# Shaping a nanobody against a TusA-related sulfurtransferase

Target, a TusA-related sulfurtransferase from Gammaproteobacteria: MFDEKSELQPDQCLDARGLACPLPLLRAKVALNGMQSGQLLYLVATDAGSQRDIARFAELAGHELLQAEEREGEFHYWLRKA

Starting nanobody: QVQLVESGGALVQPGGSLRLSCAASGFTRKILIARWYRQAPGKEREWVAGMMYPNSRTSYEDSVKGRFTISRDDARNTVYLQMNSLKPEDTAVYYCNVITNPSYWGQGTQVTVSS

Predicted complex (target, then binder):
């Protein structure tokens, strides 16, 4: 049940804007490594390659990609750590 | 050093309005999320409002929706909470919370709504 209130209450945030592939993914991996199961990571990136990288990583690692959206050249992701 | 300073808390009558400010200084990373919390005596701290900076999306706790508005002034690096139609149950210490990774808290500002 991901809603607008939960969207604003991540346990960790990552600002990956201005970083080129693969840096948004690598930073997301580091952040998630330091988190506990069930915790929420929000991250924002500007490299369009992050869309495939983040989605594939979540699938392979078992994290849940709760929401992904693109707005004005910025890509936003909410991941729940497995 | 990083500081968050809330101001604007006061004693007001029911139906009144206040604007709280949360001035941010010393930050080396961009703000990602700003939030307001409040804590009444003998109660747990509760979330009131939040704003996601990259997309400016806002959300509010149900009891304040339509009465409170979170906003920001990037030039002054300040977050605001406009509180209208204040009720006695809004009496609390209001805390500013800012997330850059890590998260930071202000010291709180007292709002009292009483006749």
């Amino acid at each position: 049940m991901f809603d607008e209130k939960s969207e604003l209450q991540p346990d960790q945030c990552l600002d990956a804007r201005g970083l080129a592939c693969p840096l948004p993914l690598l930073r997301a991996k580091v952040a998630l490594n330091g988190m506990q199961s069930g915790q929420l990571l929000y991250l924002v990136a500007t490299d369009a390659g992050s869309q495939r990288d983040i989605a594939r990583f979540a699938e392979l690692a078992g994290h849940e990609l709760l929401q992904a959206e693109e707005r004005e050249g910025e890509f936003h992701y909410w991941l729940r750590k497995a | 050093q990083v500081q968050l300073v809330e101001s604007g808390g006061a004693l007001v009558q029911p139906g009144g309005s206040l604007r709280l400010s949360c001035a941010a200084s010393g930050f080396t990373r961009k703000i990602l999320i700003a939030r307001w919390y409040r804590q009444a005596p003998g109660k747990e701290r509760e979330w009131v409002a939040g704003m996601m900076y990259p997309n400016s999306r806002t959300s509010y706790e149900d009891s304040v929706k339509g009465r409170f508005t979170i906003s920001r002034d990037d030039a002054r690096n300040t977050v605001y909470l406009q509180m209208n139609s204040l009720k006695p149950e809004d009496t609390a210490v209001y805390y500013c919370n800012v997330i850059t990774n890590p998260s930071y808290w202000g010291q709180g500002t007292q709002v009292t709504v009483s006749s």

The site spans a target helix carrying Glu4, Lys5, Glu7 and Leu8, loop residues such as Pro10 and Arg17, and strands bearing Cys13, Asp15, Tyr42, Val44, Glu69, Arg71, His76 and Trp78. Numbering is sequential along each chain, not by an antibody scheme. Every structure and effect here is a model's prediction, untested by experiment.

Each variant is built on, and compared with, the baseline, the best design so far. Edited positions always belong to the binder.

## CDR2 and the target's strands

Problem: Asn55 lies against the target's Arg71 and makes a backbone hydrogen bond to it. What does N55F do?

Solution: It brings a large predicted gain and becomes the baseline. Phe55 rests on the target's Glu69, Arg71 and His76, while the binder's Arg29 gains a salt bridge to Asp15. A nonpolar side chain probably covers this patch better than a small amide.

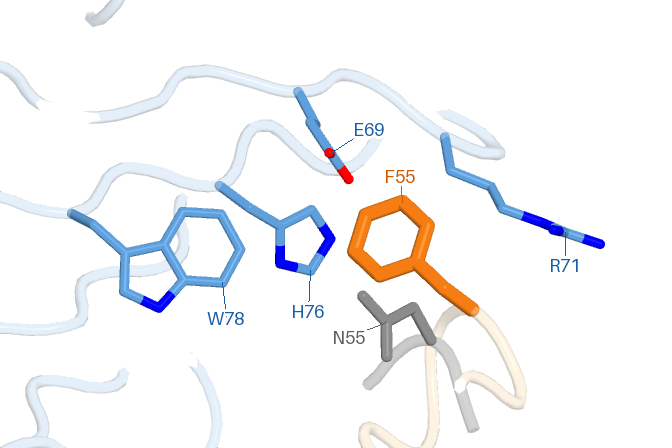
N55F beside Glu69, Arg71, His76 and Trp78, with the old side chain gray, the new one orange and target residues blue. Throughout, dashed lines are the polar contacts of just the one model drawn; the discussion ignores those that don't recur across predictions.

## CDR1 and the central contact surface

Problem: In CDR1, Leu32 contacts the target's Arg17, Tyr42 and Val44, and Ile33 its Leu8, Pro10 and Tyr42. How does L32M+I33L fare?

Solution: It is a much poorer predicted binder. The nanobody shifts, putting Met32 on the target's Cys13, Asp15 and Tyr42, and Leu33 on Pro10 and Cys13. Its Arg29 loses the bridge to Asp15, and the new position may suit the rest of this baseline poorly.

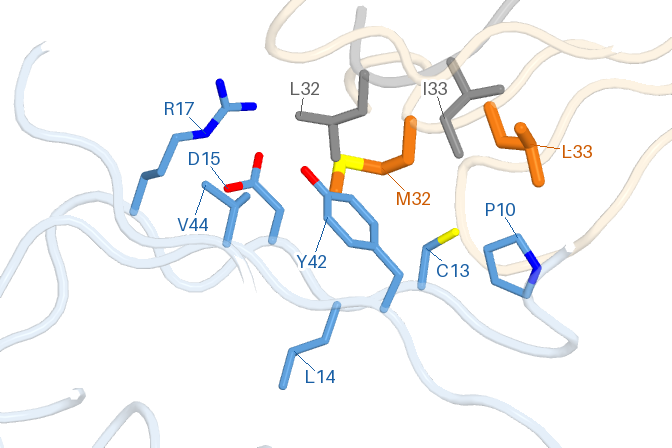
L32M+I33L with the target's Pro10, Cys13, Asp15, Arg17, Tyr42 and Val44.

Problem: What about L32M alone, replacing the leucine that meets the target's Arg17, Tyr42 and Val44?

Solution: The variant comes out behind in the prediction. Met32 reaches the target's Asp15 and Val44, the nanobody moves, and its Lys30 loses bonds to Arg17 and Glu74. Here the longer side chain seems to cost more than it adds.

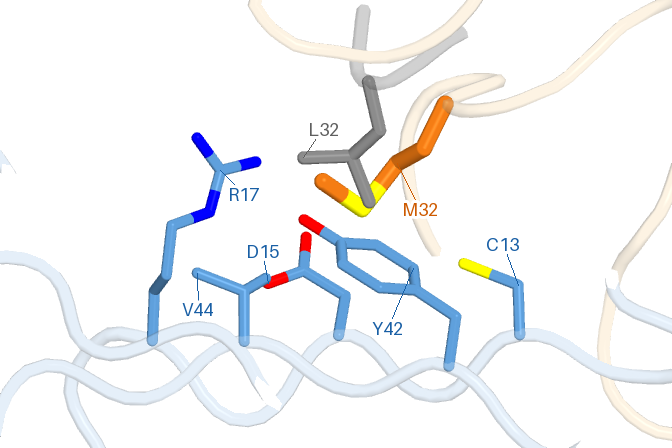
L32M with the target's Cys13, Asp15, Arg17, Tyr42 and Val44.

Problem: Gly50 in CDR2 only grazes the target's Leu8. What follows from G50M?

Solution: A predicted loss. Met50 merely brushes the target from Glu7 to Pro10, and the binder shifts, losing its Arg29 bridge to Asp15. There may be little room for a side chain here.

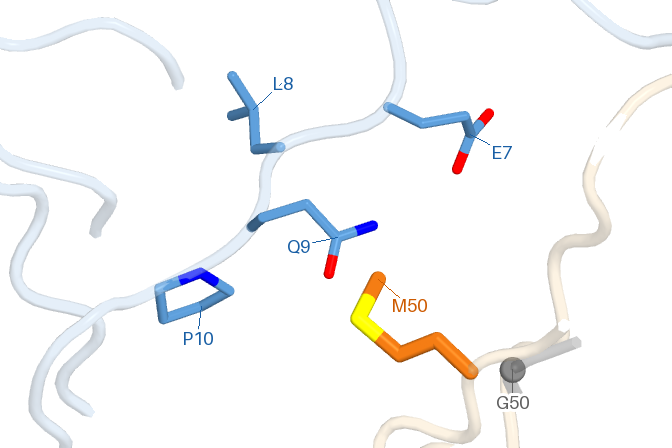
G50M with the target's Glu7, Leu8, Gln9 and Pro10.

Problem: Ile33 sits against the target's Leu8, Pro10 and Tyr42. What does I33L do by itself?

Solution: It makes a poorer predicted binder. Leu33 keeps the same partners, though the binder's Lys30 loses its salt bridge to Glu74. The local contacts do not explain the result.

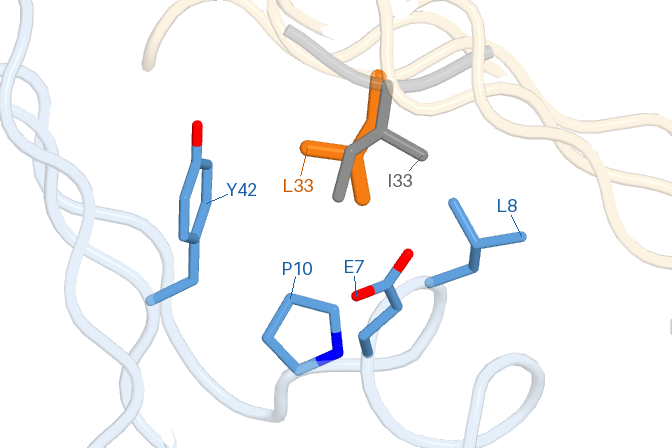
I33L with the target's Glu7, Leu8, Pro10 and Tyr42.

Problem: Met51 in CDR2 makes only glancing contact with the target's Leu8. How does M51W compare?

Solution: The prediction puts it behind. Trp51 finds no lasting partner, the nanobody shifts, and its Lys30 loses bonds to the target's Arg17 and Glu74. The bulky ring may disturb the loop without adding interface.

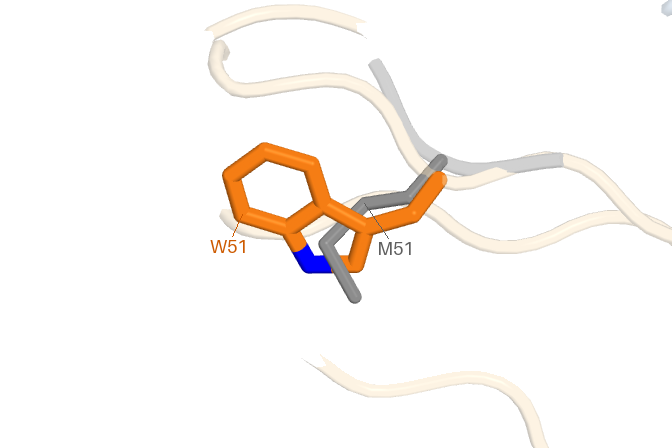
M51W, with the old binder overlaid on the new pose and no target residue near enough to draw.

Problem: Ile99 in CDR3 leans on the target's Cys13. What comes of I99Y?

Solution: The result is a predicted loss. Tyr99 still meets Cys13, and the binder's Asn101 adds contact with Asp15. A compact aliphatic group may fit better, though the contacts show no clear cause.

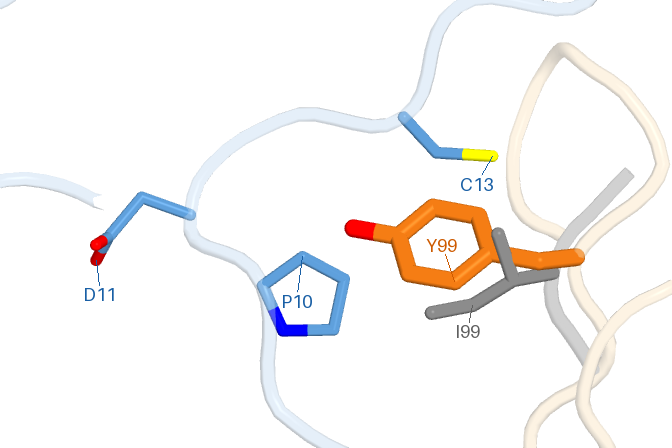
I99Y with the target's Pro10, Asp11 and Cys13.

Problem: Back at Gly50, which skims the target's Leu8, what does G50V do?

Solution: It falls far behind in the prediction. Val50 holds no steady contact, and the binder's Ile33 and Arg35 both lose hold of Leu8. As with methionine, added bulk probably unsettles the neighbors.

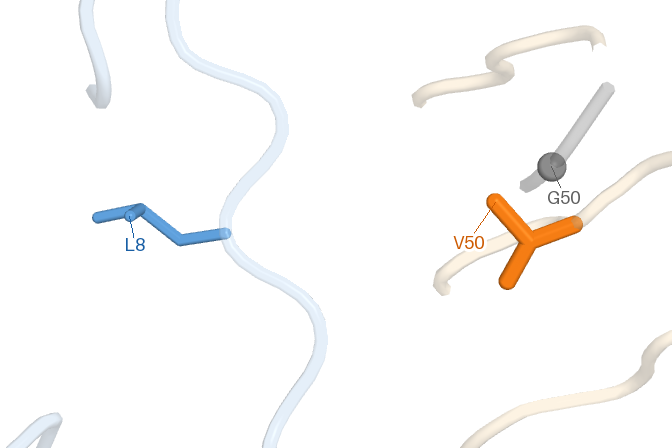
G50V with the target's Leu8.

## The three loops across the site

Problem: Met52 in CDR2 covers the target's Glu7, Leu8, Tyr42 and Trp78. In CDR3, Thr100 grazes Asp15 and Pro102 has no regular partner. How does M52L+T100S+P102R fare?

Solution: It is a much better predicted binder and the new baseline. Leu52 keeps only the aromatic Tyr42 and Trp78, Ser100 brushes Asp15 and Arg17, and Arg102 makes no steady contact. Leucine may sit more neatly on the rings, but no edit can be credited alone.

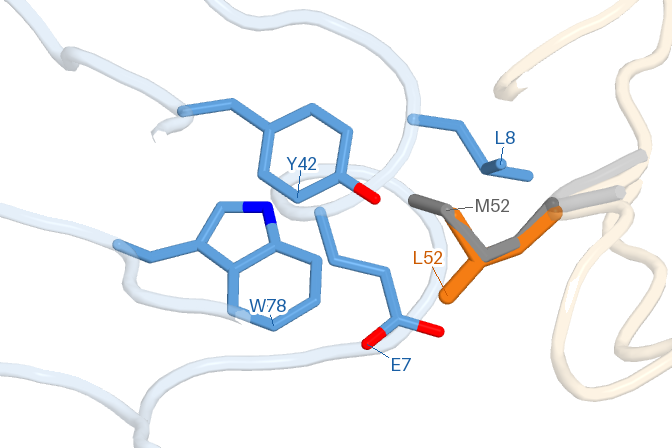
M52L with the target's Glu7, Leu8, Tyr42 and Trp78.

Problem: Lys30 in CDR1 makes a backbone hydrogen bond to the target's Arg17, and Phe55 lies on Glu69, Arg71 and His76. What does K30P+F55Y do?

Solution: A large predicted loss follows. Pro30 keeps the bond and nestles against Arg17, while Tyr55 adds a hydrogen bond to Glu69. These contacts do not account for the loss. Proline's rigidity or the cost of burying a hydroxyl could be responsible.

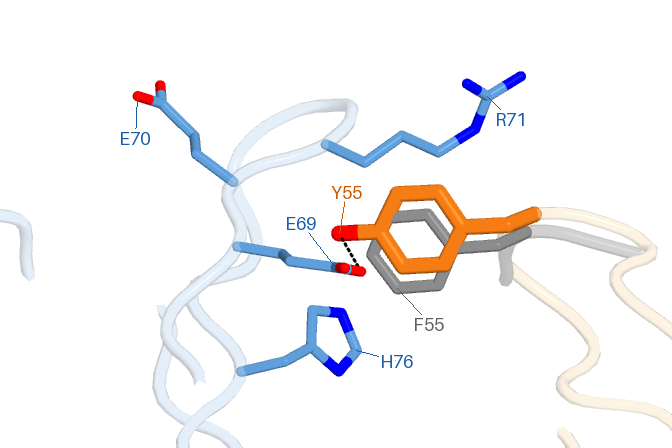
F55Y with the target's Glu69, Glu70, Arg71 and His76.

Problem: Leu32 still meets the target's Arg17, Tyr42 and Val44, and Phe55 its Glu69, Arg71 and His76. What about L32M+F55L?

Solution: The pair comes out ahead in the prediction and is carried forward. Met32 contacts Cys13, Asp15 and Tyr42, and Leu55 keeps Arg71 and His76. The binder's Arg29 loses its bridge, but its Arg35 gains a hydrogen bond to the Pro10 backbone. The smaller residue at 55 may permit the arrangement that methionine favors.

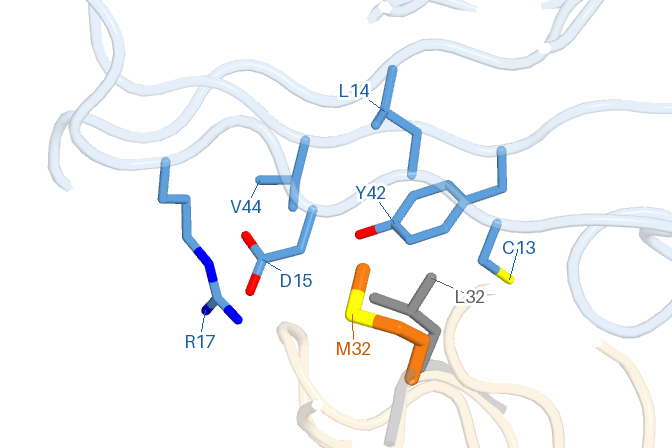
L32M with the target's Cys13, Asp15, Arg17, Tyr42 and Val44, the old binder overlaid on the new pose.

Problem: Leu55 now rests on the target's Arg71 and His76. What happens with L55F?

Solution: The variant is a far poorer predicted binder. Phe55 regains Glu69, but the binder's Met32 loses Asp15, Ile33 loses Cys13, and Arg35 loses Pro10. With Met32 present, leucine is clearly preferred, which suggests that positions 32 and 55 are coupled.

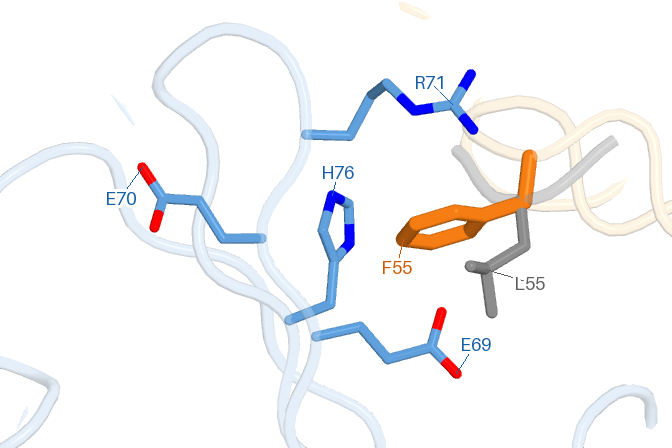
L55F with the target's Glu69, Glu70, Arg71 and His76, the old binder overlaid on the new pose.

Problem: Ile33 now contacts the target's Pro10 and Cys13, and Ser59 in CDR2 its Glu4. What does I33L+S59A bring?

Solution: A predicted gain, making it the baseline. Leu33 and Ala59 both add contact with the target's Leu8, and the binder's Leu55 reaches Trp78. Better nonpolar cover of Leu8 is a plausible reason. I33L alone lost earlier, so either S59A or the changed surroundings may make the difference.

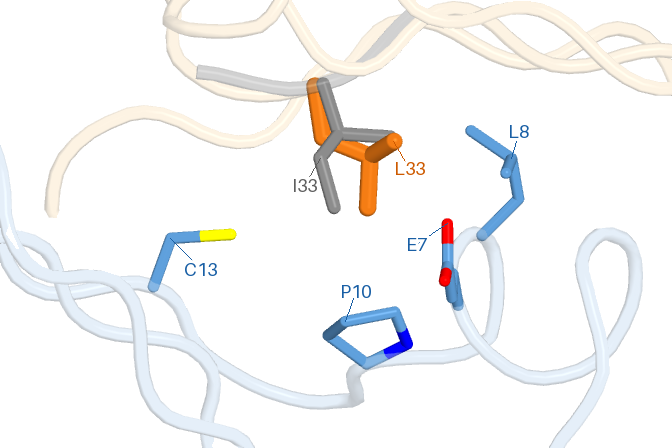
I33L with the target's Glu7, Leu8, Pro10 and Cys13.

## The interface rim and its charges

Problem: Pro54 in CDR2 sits on the target's Tyr42 and Val44. How does P54H fare?

Solution: The prediction places it far behind. His54 hydrogen-bonds to Arg17 and keeps Val44 but gives up Tyr42. The new bond probably cannot replace proline's nonpolar fit and its stiffening of the loop.

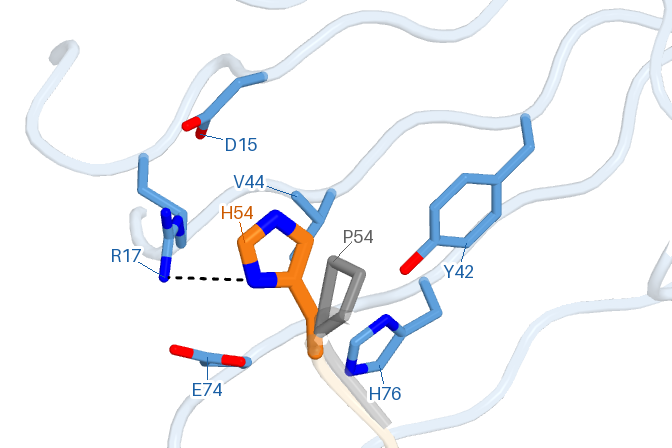
P54H with the target's Asp15, Arg17, Tyr42, Val44, Glu74 and His76.

Problem: Arg102 only brushes the target's Gln12. What does R102G do?

Solution: Predicted binding is essentially unchanged, and the baseline keeps Arg102. Gly102 has no steady contact, so the arginine side chain appears to contribute little.

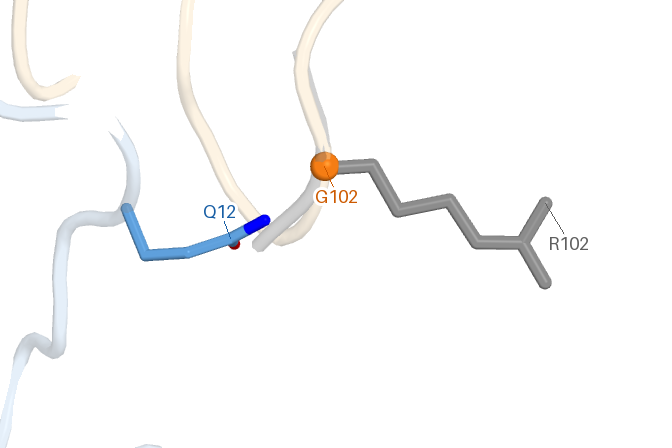
R102G with the target's Gln12.

Problem: Arg57 in CDR2 forms salt bridges with the target's Glu7 and Glu69, close to the positive Arg71. What comes of R57E?

Solution: The predicted loss is large. Glu57 pairs with Arg71 and hydrogen-bonds to the Phe2 backbone, but loses both original bridges and lies near the negative Glu69. This spot apparently favors positive charge.

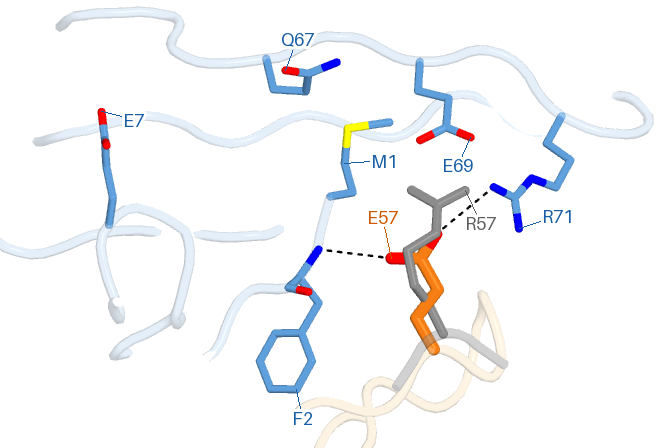
R57E with the target's Phe2, Glu7, Glu69 and Arg71.

## What this target wants

The best design carries L32M+I33L+M52L+N55L+S59A+T100S+P102R and is a far better predicted binder than the start.

Final nanobody: QVQLVESGGALVQPGGSLRLSCAASGFTRKIMLARWYRQAPGKEREWVAGMLYPLSRTAYEDSVKGRFTISRDDARNTVYLQMNSLKPEDTAVYYCNVISNRSYWGQGTQVTVSS

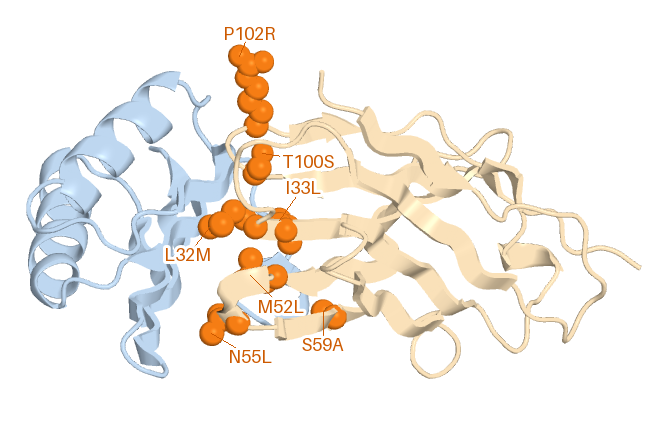
The final complex, with the target pale blue, the binder pale orange and side chains that differ from the start as orange spheres.

The predictions favor a nonpolar center of modest-sized side chains. The binder's Met32, Leu33, Ala59 and Ile99 together cover the target's Leu8, Pro10 and Cys13. Its Leu52, Pro54 and Leu55 cover Tyr42, Val44, His76 and Trp78. Positions 32, 33 and 55 are best judged together, since their modelled value depends on context.

Around that center, the predictions favor a positive residue at 57, facing the target's Glu7 and Glu69. The binder's Arg35 bonds to the backbone of Leu8 and Pro10, and its Asp62 and Lys65 pair with Lys5 and Glu4, though none of the three was varied. Position 102 appears tolerant.

The predictions argue against added bulk at 50, 51 or 99, histidine at 54, negative charge at 57, Pro30 combined with Tyr55, and Phe55 alongside Met32. An extra hydrogen bond or salt bridge does not by itself ensure a predicted gain.